User: The target is an Lrp/AsnC family transcriptional regulator from Actinomycetota.

Target sequence: MDAFVYLRVAPGKIEDVVIALRGRHGIRHAVAVVGPWDVMVAVEAADFGSIARTVLRHIQATEGVQHTYTAPVLPLSTLGIYAGGPGMPPMPMHRPGHACYVHISAAAEAGSVAGIVQALGAMDEVAGVAVVAGEHDVIAEIPLTWEESAPVILDKIHTIPGVSATTTLVAVPEFGEDSDGDADPFGTWS

Starting minibinder: PTLEERLEEIRVEAIALVKEVLGDPDVKVEIRGLFADPYNPDLLIVTLELEVDGIYHDFRFPIPAQ

The predicted pose of the binder on its target:
Amino acid sequence: MDAFVYLRVAPGKIEDVVIALRGRHGIRHAVAVVGPWDVMVAVEAADFGSIARTVLRHIQATEGVQHTYTAPVLPLSTLGIYAGGPGMPPMPMHRPGHACYVHISAAAEAGSVAGIVQALGAMDEVAGVAVVAGEHDVIAEIPLTWEESAPVILDKIHTIPGVSATTTLVAVPEFGEDSDGDADPFGTWS
Amino acid sequence: PTLEERLEEIRVEAIALVKEVLGDPDVKVEIRGLFADPYNPDLLIVTLELEVDGIYHDFRFPIPAQ
Repeated sequence: MDAFVYLRVAPGKIEDVVIALRGRHGIRHAVAVVGPWDVMVAVEAADFGSIARTVLRHIQATEGVQHTYTAPVLPLSTLGIYAGGPGMPPMPMHRPGHACYVHISAAAEAGSVAGIVQALGAMDEVAGVAVVAGEHDVIAEIPLTWEESAPVILDKIHTIPGVSATTTLVAVPEFGEDSDGDADPFGTWS
Repeated sequence: PTLEERLEEIRVEAIALVKEVLGDPDVKVEIRGLFADPYNPDLLIVTLELEVDGIYHDFRFPIPAQ
């Protein structure tokens, strides 16, 4: 089971929080973002109780964390029908680098979320897709800078039938090196 | 079990989880919302708010709609 955890962090603590969380058990990735939240965290565990244990064990204890918001990922199979189309993009936040995490609110009509996910899966610019039980319905990862992502969001994502609103979290460039020693010999890449 | 009983069990389990992980912190628990999942009618989405030693946690999670 996957979840995204959004953090509000005390001023001046964002870098320390991101570094402290990376490499922790159950934390797949953490990145500083620009938007209504300061840090976005990808958490992976066996079940939701284990997601909550990760938040309480590692995130609660991290100095500077003031507020957490946890949204579980819903498996795509639980949406009923995914037609056997092109391969779906993987879960967002698998790799460091430039990214925009577009949070999409779907129109209430039946099939809107499924239609949005299928349209995102057909876009070369989209490297990750997840459906969440959160304030928004769908998260799309565009592995580009904000300047490069803005035309995709405005001209393509906003024109997908069933998209009613978007909020974008823009990844801030990486803080420090990977803590577990799995450094890329080719250097930084997105 | 009734819905009220299920929600009380969730409150008790949340407090127990906090104590298991963090020992004996100050904890406040509130269930802020309960929604039918529009995409899976067998699920209810619970919004659980925890305040643990002054740090706020909002959790959303599915439960069976029974």

All structures and outcomes here are predictions, with nothing measured. Tag the binder's Tyr39Gln/His57Asp variant against the start: better, worse or tie.

Reply: Far worse, as predicted. In the starting binder, Tyr39 rests on target Val113, while His57 lies against target Leu56 and hydrogen-bonds to Gln60 and Thr68. The variant cannot be placed reliably, so its contacts are unknown. A carboxylate beside that leucine may be costly. The start remains the current lead.

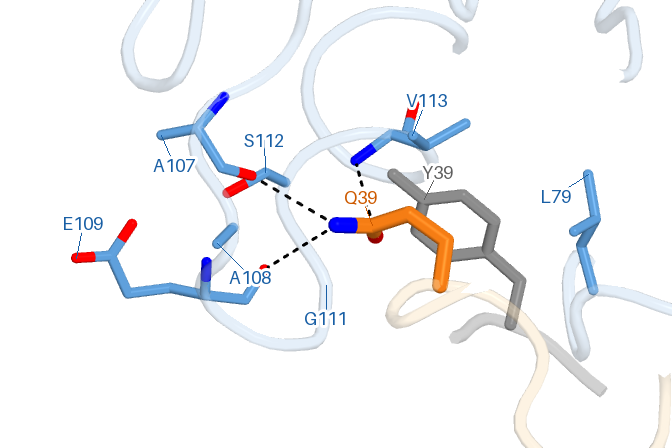
Tyr39Gln, old side chain gray and new orange, with target residues including Leu79 and Val113 in blue. These views use one predicted model apiece and draw its polar contacts as dashes; only those that persist from model to model count as bonds in the text.

User: Would Leu17Lys/Phe59Arg be preferred over the current lead?

Reply: No, the lead is predicted to bind far better. Binder Leu17 meets target Arg53 and Leu56, and binder Phe59 sits among target Phe48, Ala52, Val55 and Thr70. No dependable arrangement emerges for the variant. Positive charges probably suit neither this greasy patch nor the nearby arginine.

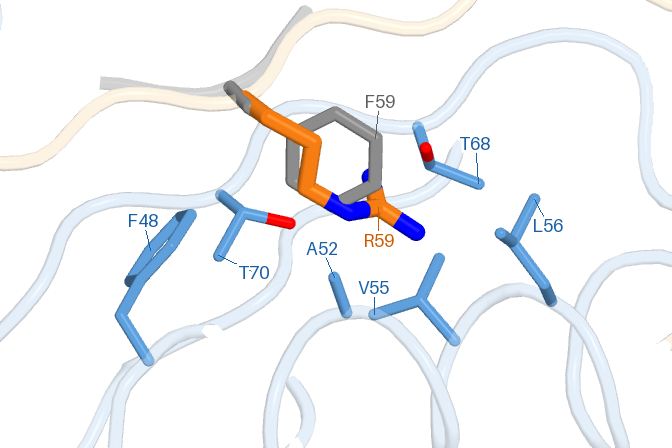
Phe59Arg laid onto the earlier pose, with target Phe48, Ala52 and Val55.

User: Were the binder to carry Val52Thr/Tyr56His, how would it fare?

Reply: Likely far worse. Binder His56 keeps tyrosine's backbone bonds to target Gln66 and Thr68, but binder Thr52 loses valine's backbone hydrogen bond to target Gln60 and only grazes it. The binder helix also loses contacts with target Leu56. The added polarity at 52 may be responsible, though neither edit is isolated.

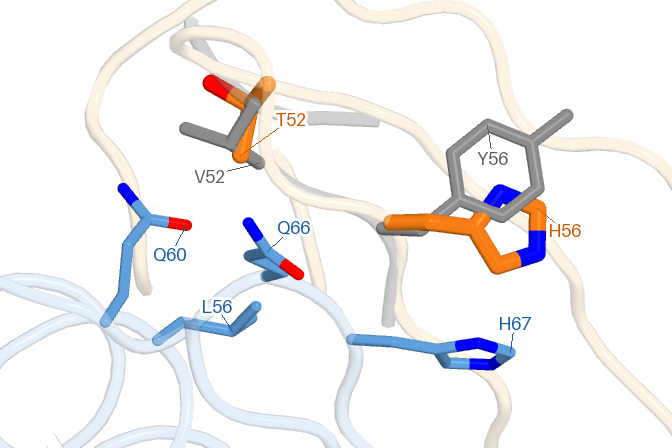
Val52Thr/Tyr56His with target Gln60, Gln66 and His67.

User: Better, worse or tie for Leu17Ile/Glu20Gln?

Reply: Predicted worse. On the binder helix, Ile17 leaves target Arg53 and Leu56 and merely brushes Gly49. Binder Gln20, being neutral, loses the salt bridge to target Arg53. Both shape and charge plausibly matter here.

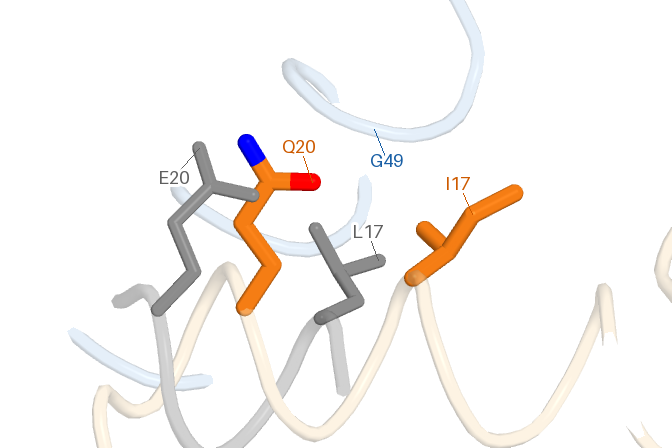
Leu17Ile/Glu20Gln with target Gly49, the old binder laid onto the new pose.

User: Would Phe59Tyr/Arg60Ala engage the target better?

Reply: No, its modelled binding is far worse. On the binder's third strand, Tyr59 loses target Val55, perhaps because its hydroxyl fits the nonpolar patch poorly. Binder Ala60 retains backbone pairing with target Thr70 but gives up arginine's reach to Tyr69, Ala133 and Gly134.

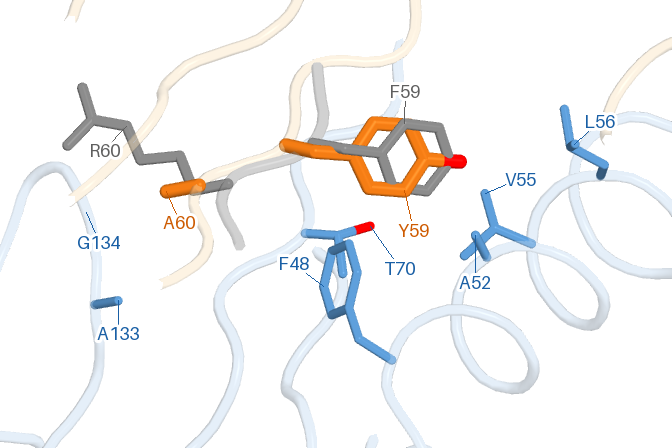
Phe59Tyr/Arg60Ala with target Phe48, Val55, Thr70 and Gly134.

User: How would Tyr39Leu/Phe61Ile fare?

Reply: Likely better, and it becomes the current lead. On the binder's first strand, Leu39 keeps target Val113 and adds Leu79 and Val131, suggesting a good match between aliphatic surfaces. Binder Ile61 still meets target Phe48, and neighboring binder Pro62 now reaches target Phe48 and Pro72. Either edit could supply the gain.

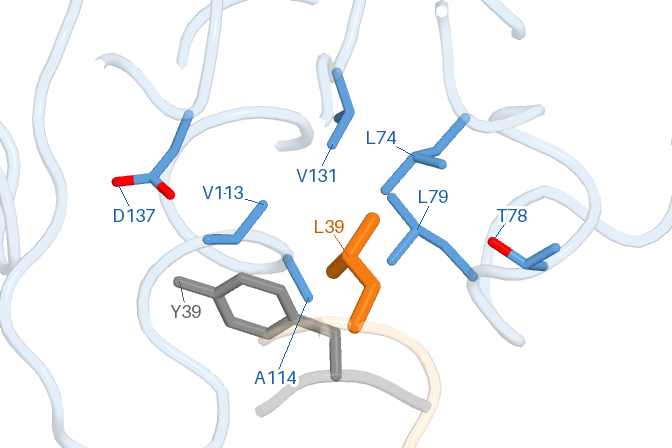
Tyr39Leu with target Leu79, Val113 and Val131.

User: Tag Asp37Asn/Ile55Ala/Asp58Glu: better, worse or tie.

Reply: Far worse in the prediction. Binder position 37 stays peripheral, and Glu58 preserves the backbone pairing with target Thr68 and Thr70. The clearest local change is binder Ala55, which hardly reaches target Gln60 and Gln66, where isoleucine fitted closely. Losing that bulk may loosen the strand's seating.

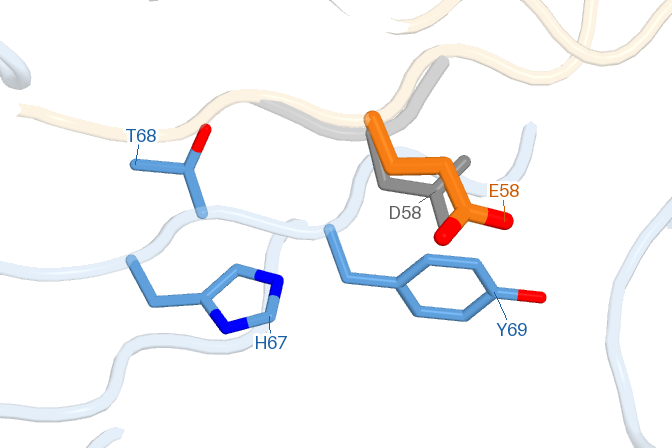
Asp58Glu with target His67, Thr68 and Tyr69.

User: Would Leu17Tyr/Val52Ile be preferred over the current lead?

Reply: No, the lead is expected to bind far better. Binder Ile52 holds target Gln60 as valine does. Binder Tyr17, however, abandons target Ala52, Arg53 and Leu56, and the helix loses its salt bridge. The ring may be too bulky for leucine's place.

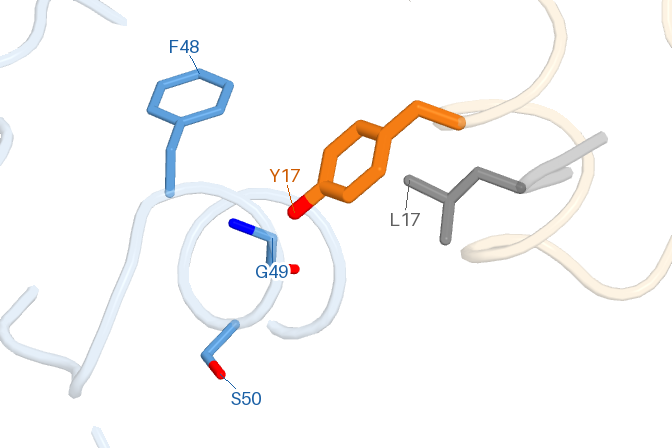
Leu17Tyr with target Phe48 and Gly49, the old binder laid onto the new pose.

User: Were it to carry Leu17Gly/Asp53Ile/Tyr56Phe, how would it compare?

Reply: Likely worse. Binder loop position 53 still only skims target Gln60, and binder Phe56 keeps tyrosine's contacts. Binder Gly17 has no side chain to cover target Ala52, Arg53 and Leu56, and glycine tends to destabilize helices, making it the likeliest cause.

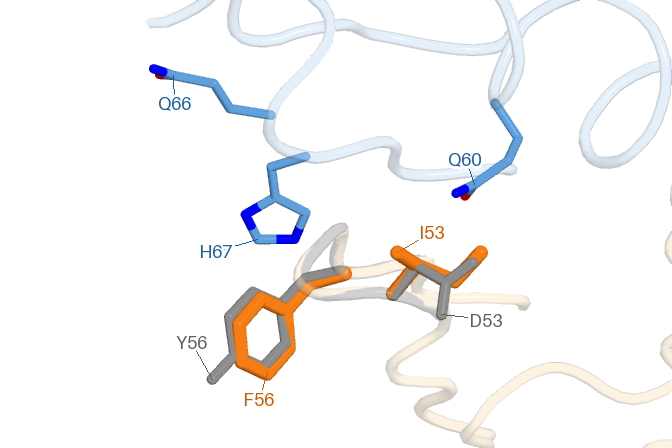
Asp53Ile/Tyr56Phe with target Gln60, Gln66 and His67.

User: Is Leu22Tyr/Phe35Ile better, worse or a tie?

Reply: Worse, as modelled. Binder Tyr22 keeps target Gln60 and gains a hydrogen bond to the backbone of target Leu56, but binder Val18 and Val21 lose that leucine. Binder Ile35 drops a faint contact with target Gly134. The new ring may displace its helix neighbors, costing more than the bond returns.

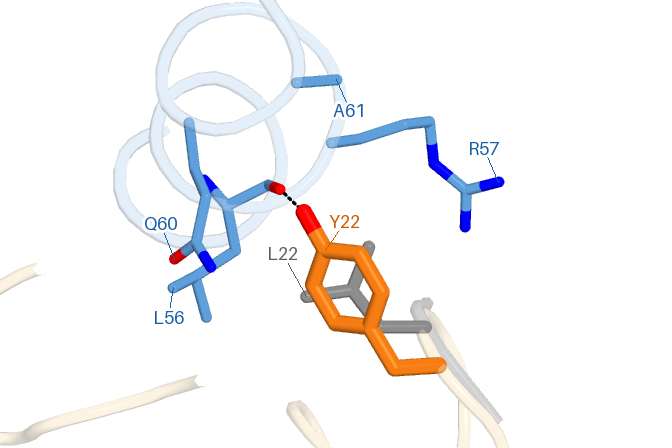
Leu22Tyr with target Leu56, Arg57 and Gln60.

User: Would Leu50Gln/Arg60Lys be the preferred binder?

Reply: No, its predicted binding is far worse. Binder Lys60 keeps arginine's contacts and adds target Pro72 and Ala133. Binder Gln50 loses only a glancing touch on target Leu56, yet binder Leu17 comes away from target Ala52, Arg53 and Leu56. Perhaps Leu50, on the binder's second strand, supports the helix from within.

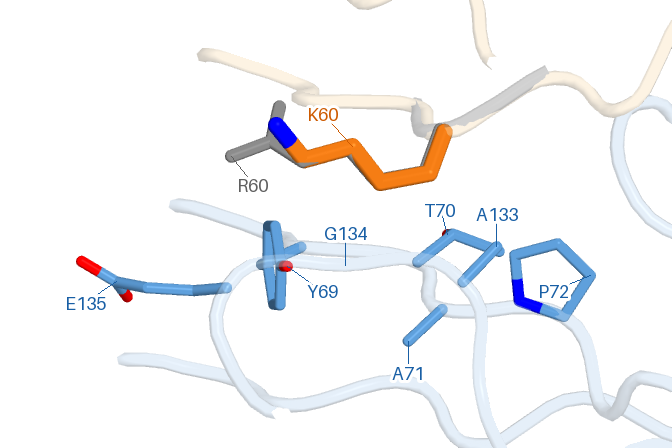
Arg60Lys with target Tyr69, Pro72, Ala133 and Gly134.

User: How would a binder with Leu39Val/Tyr56Ile fare?

Reply: Likely better, so both edits join the current lead. Binder Val39 keeps target Leu79 and Val113 but loses Val131. Binder Ile56 retains the backbone bonds to target Gln66 and Thr68 and the contact with His67. The contacts don't explain the gain, though both new residues are beta-branched and may steady their strands.

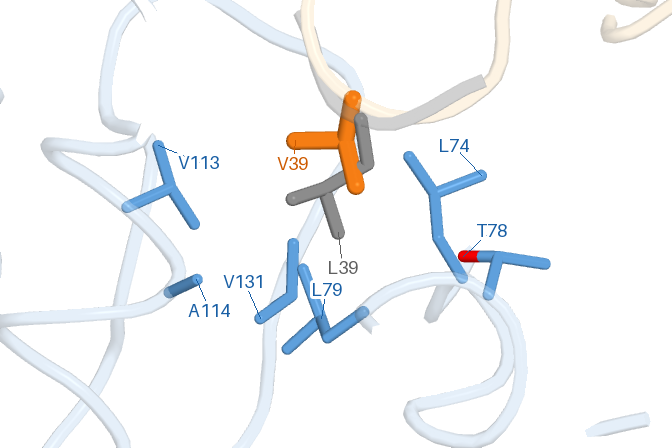
Leu39Val with target Leu79, Val113 and Val131.

User: Tag Asp58Leu/Ile61Met as better, worse or tie.

Reply: A predicted tie, so the lead stays. Binder Leu58 pairs with target Thr68 and Thr70 and leans on Tyr69 just as aspartate does, while binder Met61 keeps target Phe48. The charge at 58 therefore seems dispensable.

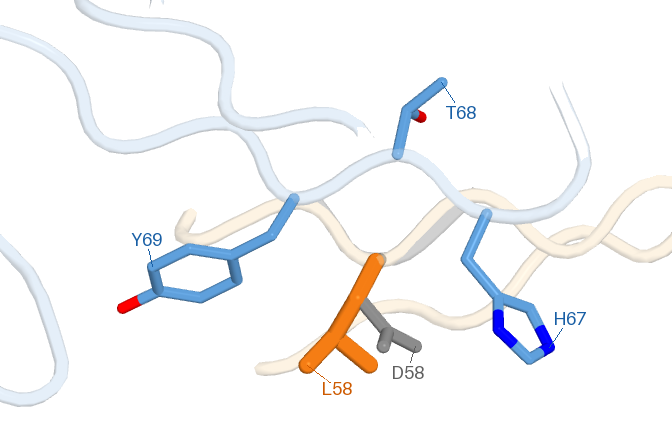
Asp58Leu with target His67, Thr68 and Tyr69.

User: Would Ile56Glu/Asp58Ser be preferred?

Reply: No, the lead is computed to bind better. Both binder positions keep their backbone bonds and their respective contacts with target His67 and Tyr69, so the interface offers little explanation. Glutamate favors strands less than isoleucine, which may contribute.

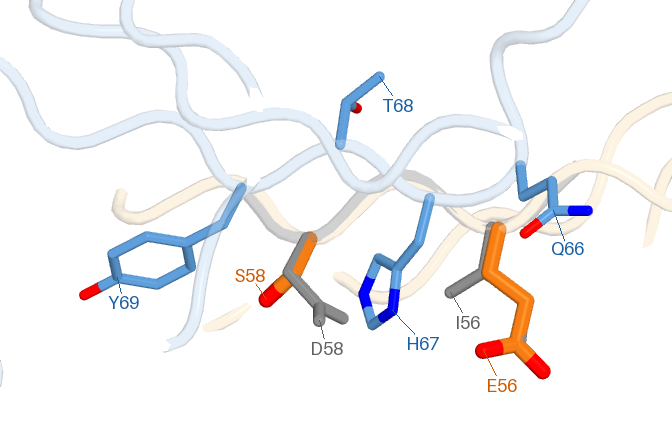
Ile56Glu/Asp58Ser with target Gln66 through Tyr69.

User: Were the binder to carry Val39Tyr/Glu49Arg/Val52Leu, how would it do?

Reply: Likely worse. Binder Tyr39 adds target Leu74 and His136, binder Arg49 just reaches target His67, and binder Leu52 keeps target Gln60. Yet binder Leu17 loses target Ala52, Arg53 and Leu56. A shift of the helix may outweigh the additions.

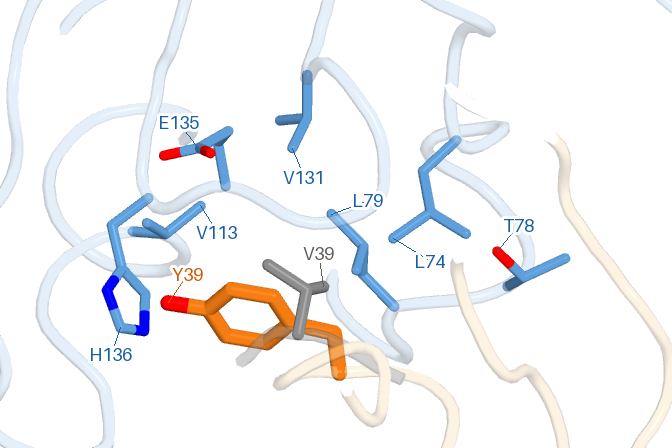
Val39Tyr with target Leu74, Leu79, Val113 and His136.

User: Better, worse or tie for Leu22Gln/Asp37Val/Val39Tyr?

Reply: Predicted better, making it the current lead. Binder Gln22 trades leucine's contacts with target Leu56 and Gln60 for a hydrogen bond to the Leu56 backbone, and unlike tyrosine there, it leaves its helix neighbors' contacts intact. Binder Val37 loses aspartate's faint contacts. Binder Tyr39 keeps target Leu79 and swaps Val113 for Leu74, which binder Leu43 now also meets. Since Val39Tyr also appears in the previous, losing step, its companions probably make the difference.

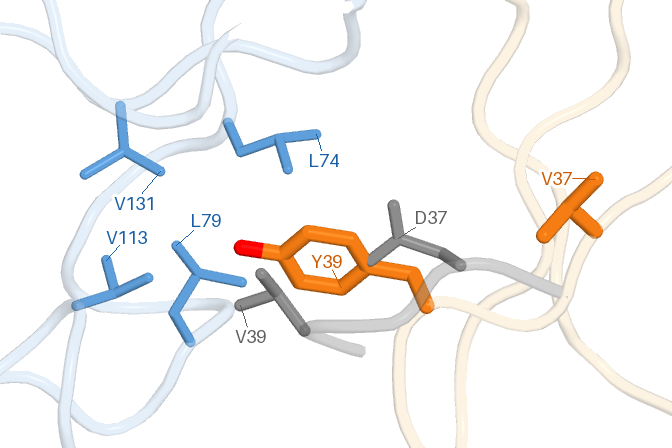
Asp37Val/Val39Tyr with target Leu74 and Leu79, the old binder laid onto the new pose.

User: Would Gly54Tyr/Ile55Ser be preferred over the current lead?

Reply: No, it is expected to bind far worse. Binder Tyr54 stays at the fringe of target Gln66. Binder Ser55 replaces isoleucine's close fit against target Gln60 with a hydrogen bond, but binder Val52 loses its hold on that glutamine. The loop may need glycine's flexibility, a nonpolar neighbor, or both.

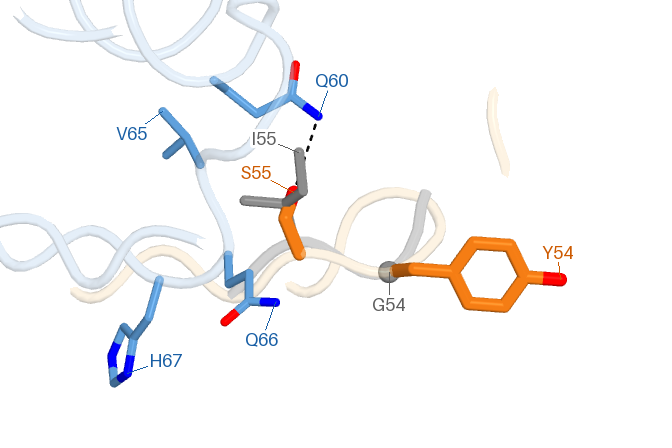
Gly54Tyr/Ile55Ser with target Gln60, Val65 and Gln66.

User: How would Val52Ile/Ile55Val fare?

Reply: Likely on par, leaving the lead unchanged. Binder Ile52 preserves the backbone hydrogen bond to target Gln60, and binder Val55 keeps target Gln60 and Gln66 while adding Val65. These similar, beta-branched side chains appear able to trade places.

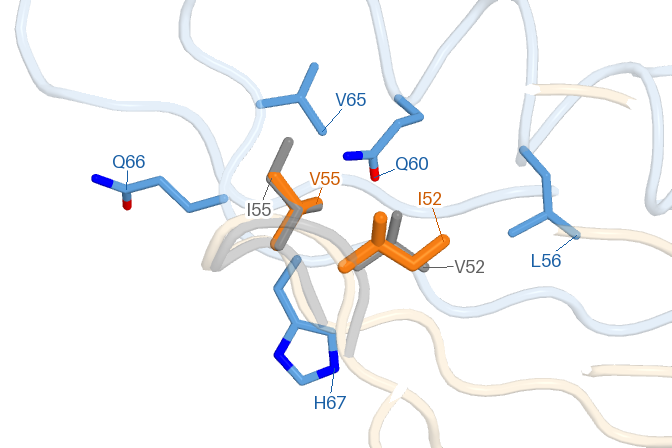
Val52Ile/Ile55Val with target Gln60, Val65 and Gln66.

User: Which design is best overall, and what does this target want?

Reply: The best carries Leu22Gln/Asp37Val/Tyr56Ile/Phe61Ile, with position 39 back at tyrosine, and is predicted to bind far better than the start.

Its sequence: PTLEERLEEIRVEAIALVKEVQGDPDVKVEIRGLFAVPYNPDLLIVTLELEVDGIIHDFRIPIPAQ

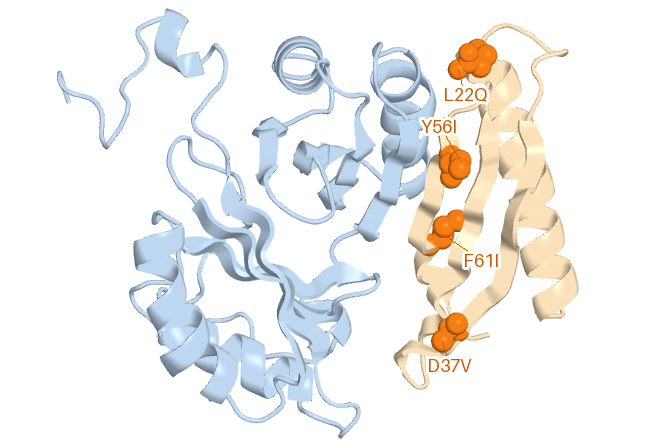
The final complex, target pale blue and binder pale orange, with side chains that differ from the start as orange spheres.

The predictions favor a binder strand whose positions 56, 58 and 60 pair with the backbone of target Gln66, Thr68 and Thr70. Along that strand they favor a strand-forming isoleucine at 56, His57 to hydrogen-bond with target Gln60 and Thr68, Phe59 in the nonpolar patch around target Phe48 and Val55, a long Arg60 over target Tyr69, and isoleucine or methionine at 61.

They also favor a helix that covers target Leu56 with binder Leu17, Val18 and Val21, bonds to its backbone through binder Gln22, and offers binder Glu20 to target Arg53. Valine or isoleucine suits binder positions 52 and 55 beside target Gln60, and binder position 39 does well with a hydrophobic face toward target Leu79.

Because the edits come in groups, individual preferences are inferences. Still, the predictions disfavor replacing binder Leu17 or Phe59, placing an acid at 57, making 50, 52 or 55 polar, shrinking 55 to alanine, and gaining new contacts at the expense of the helix's hold on target Leu56.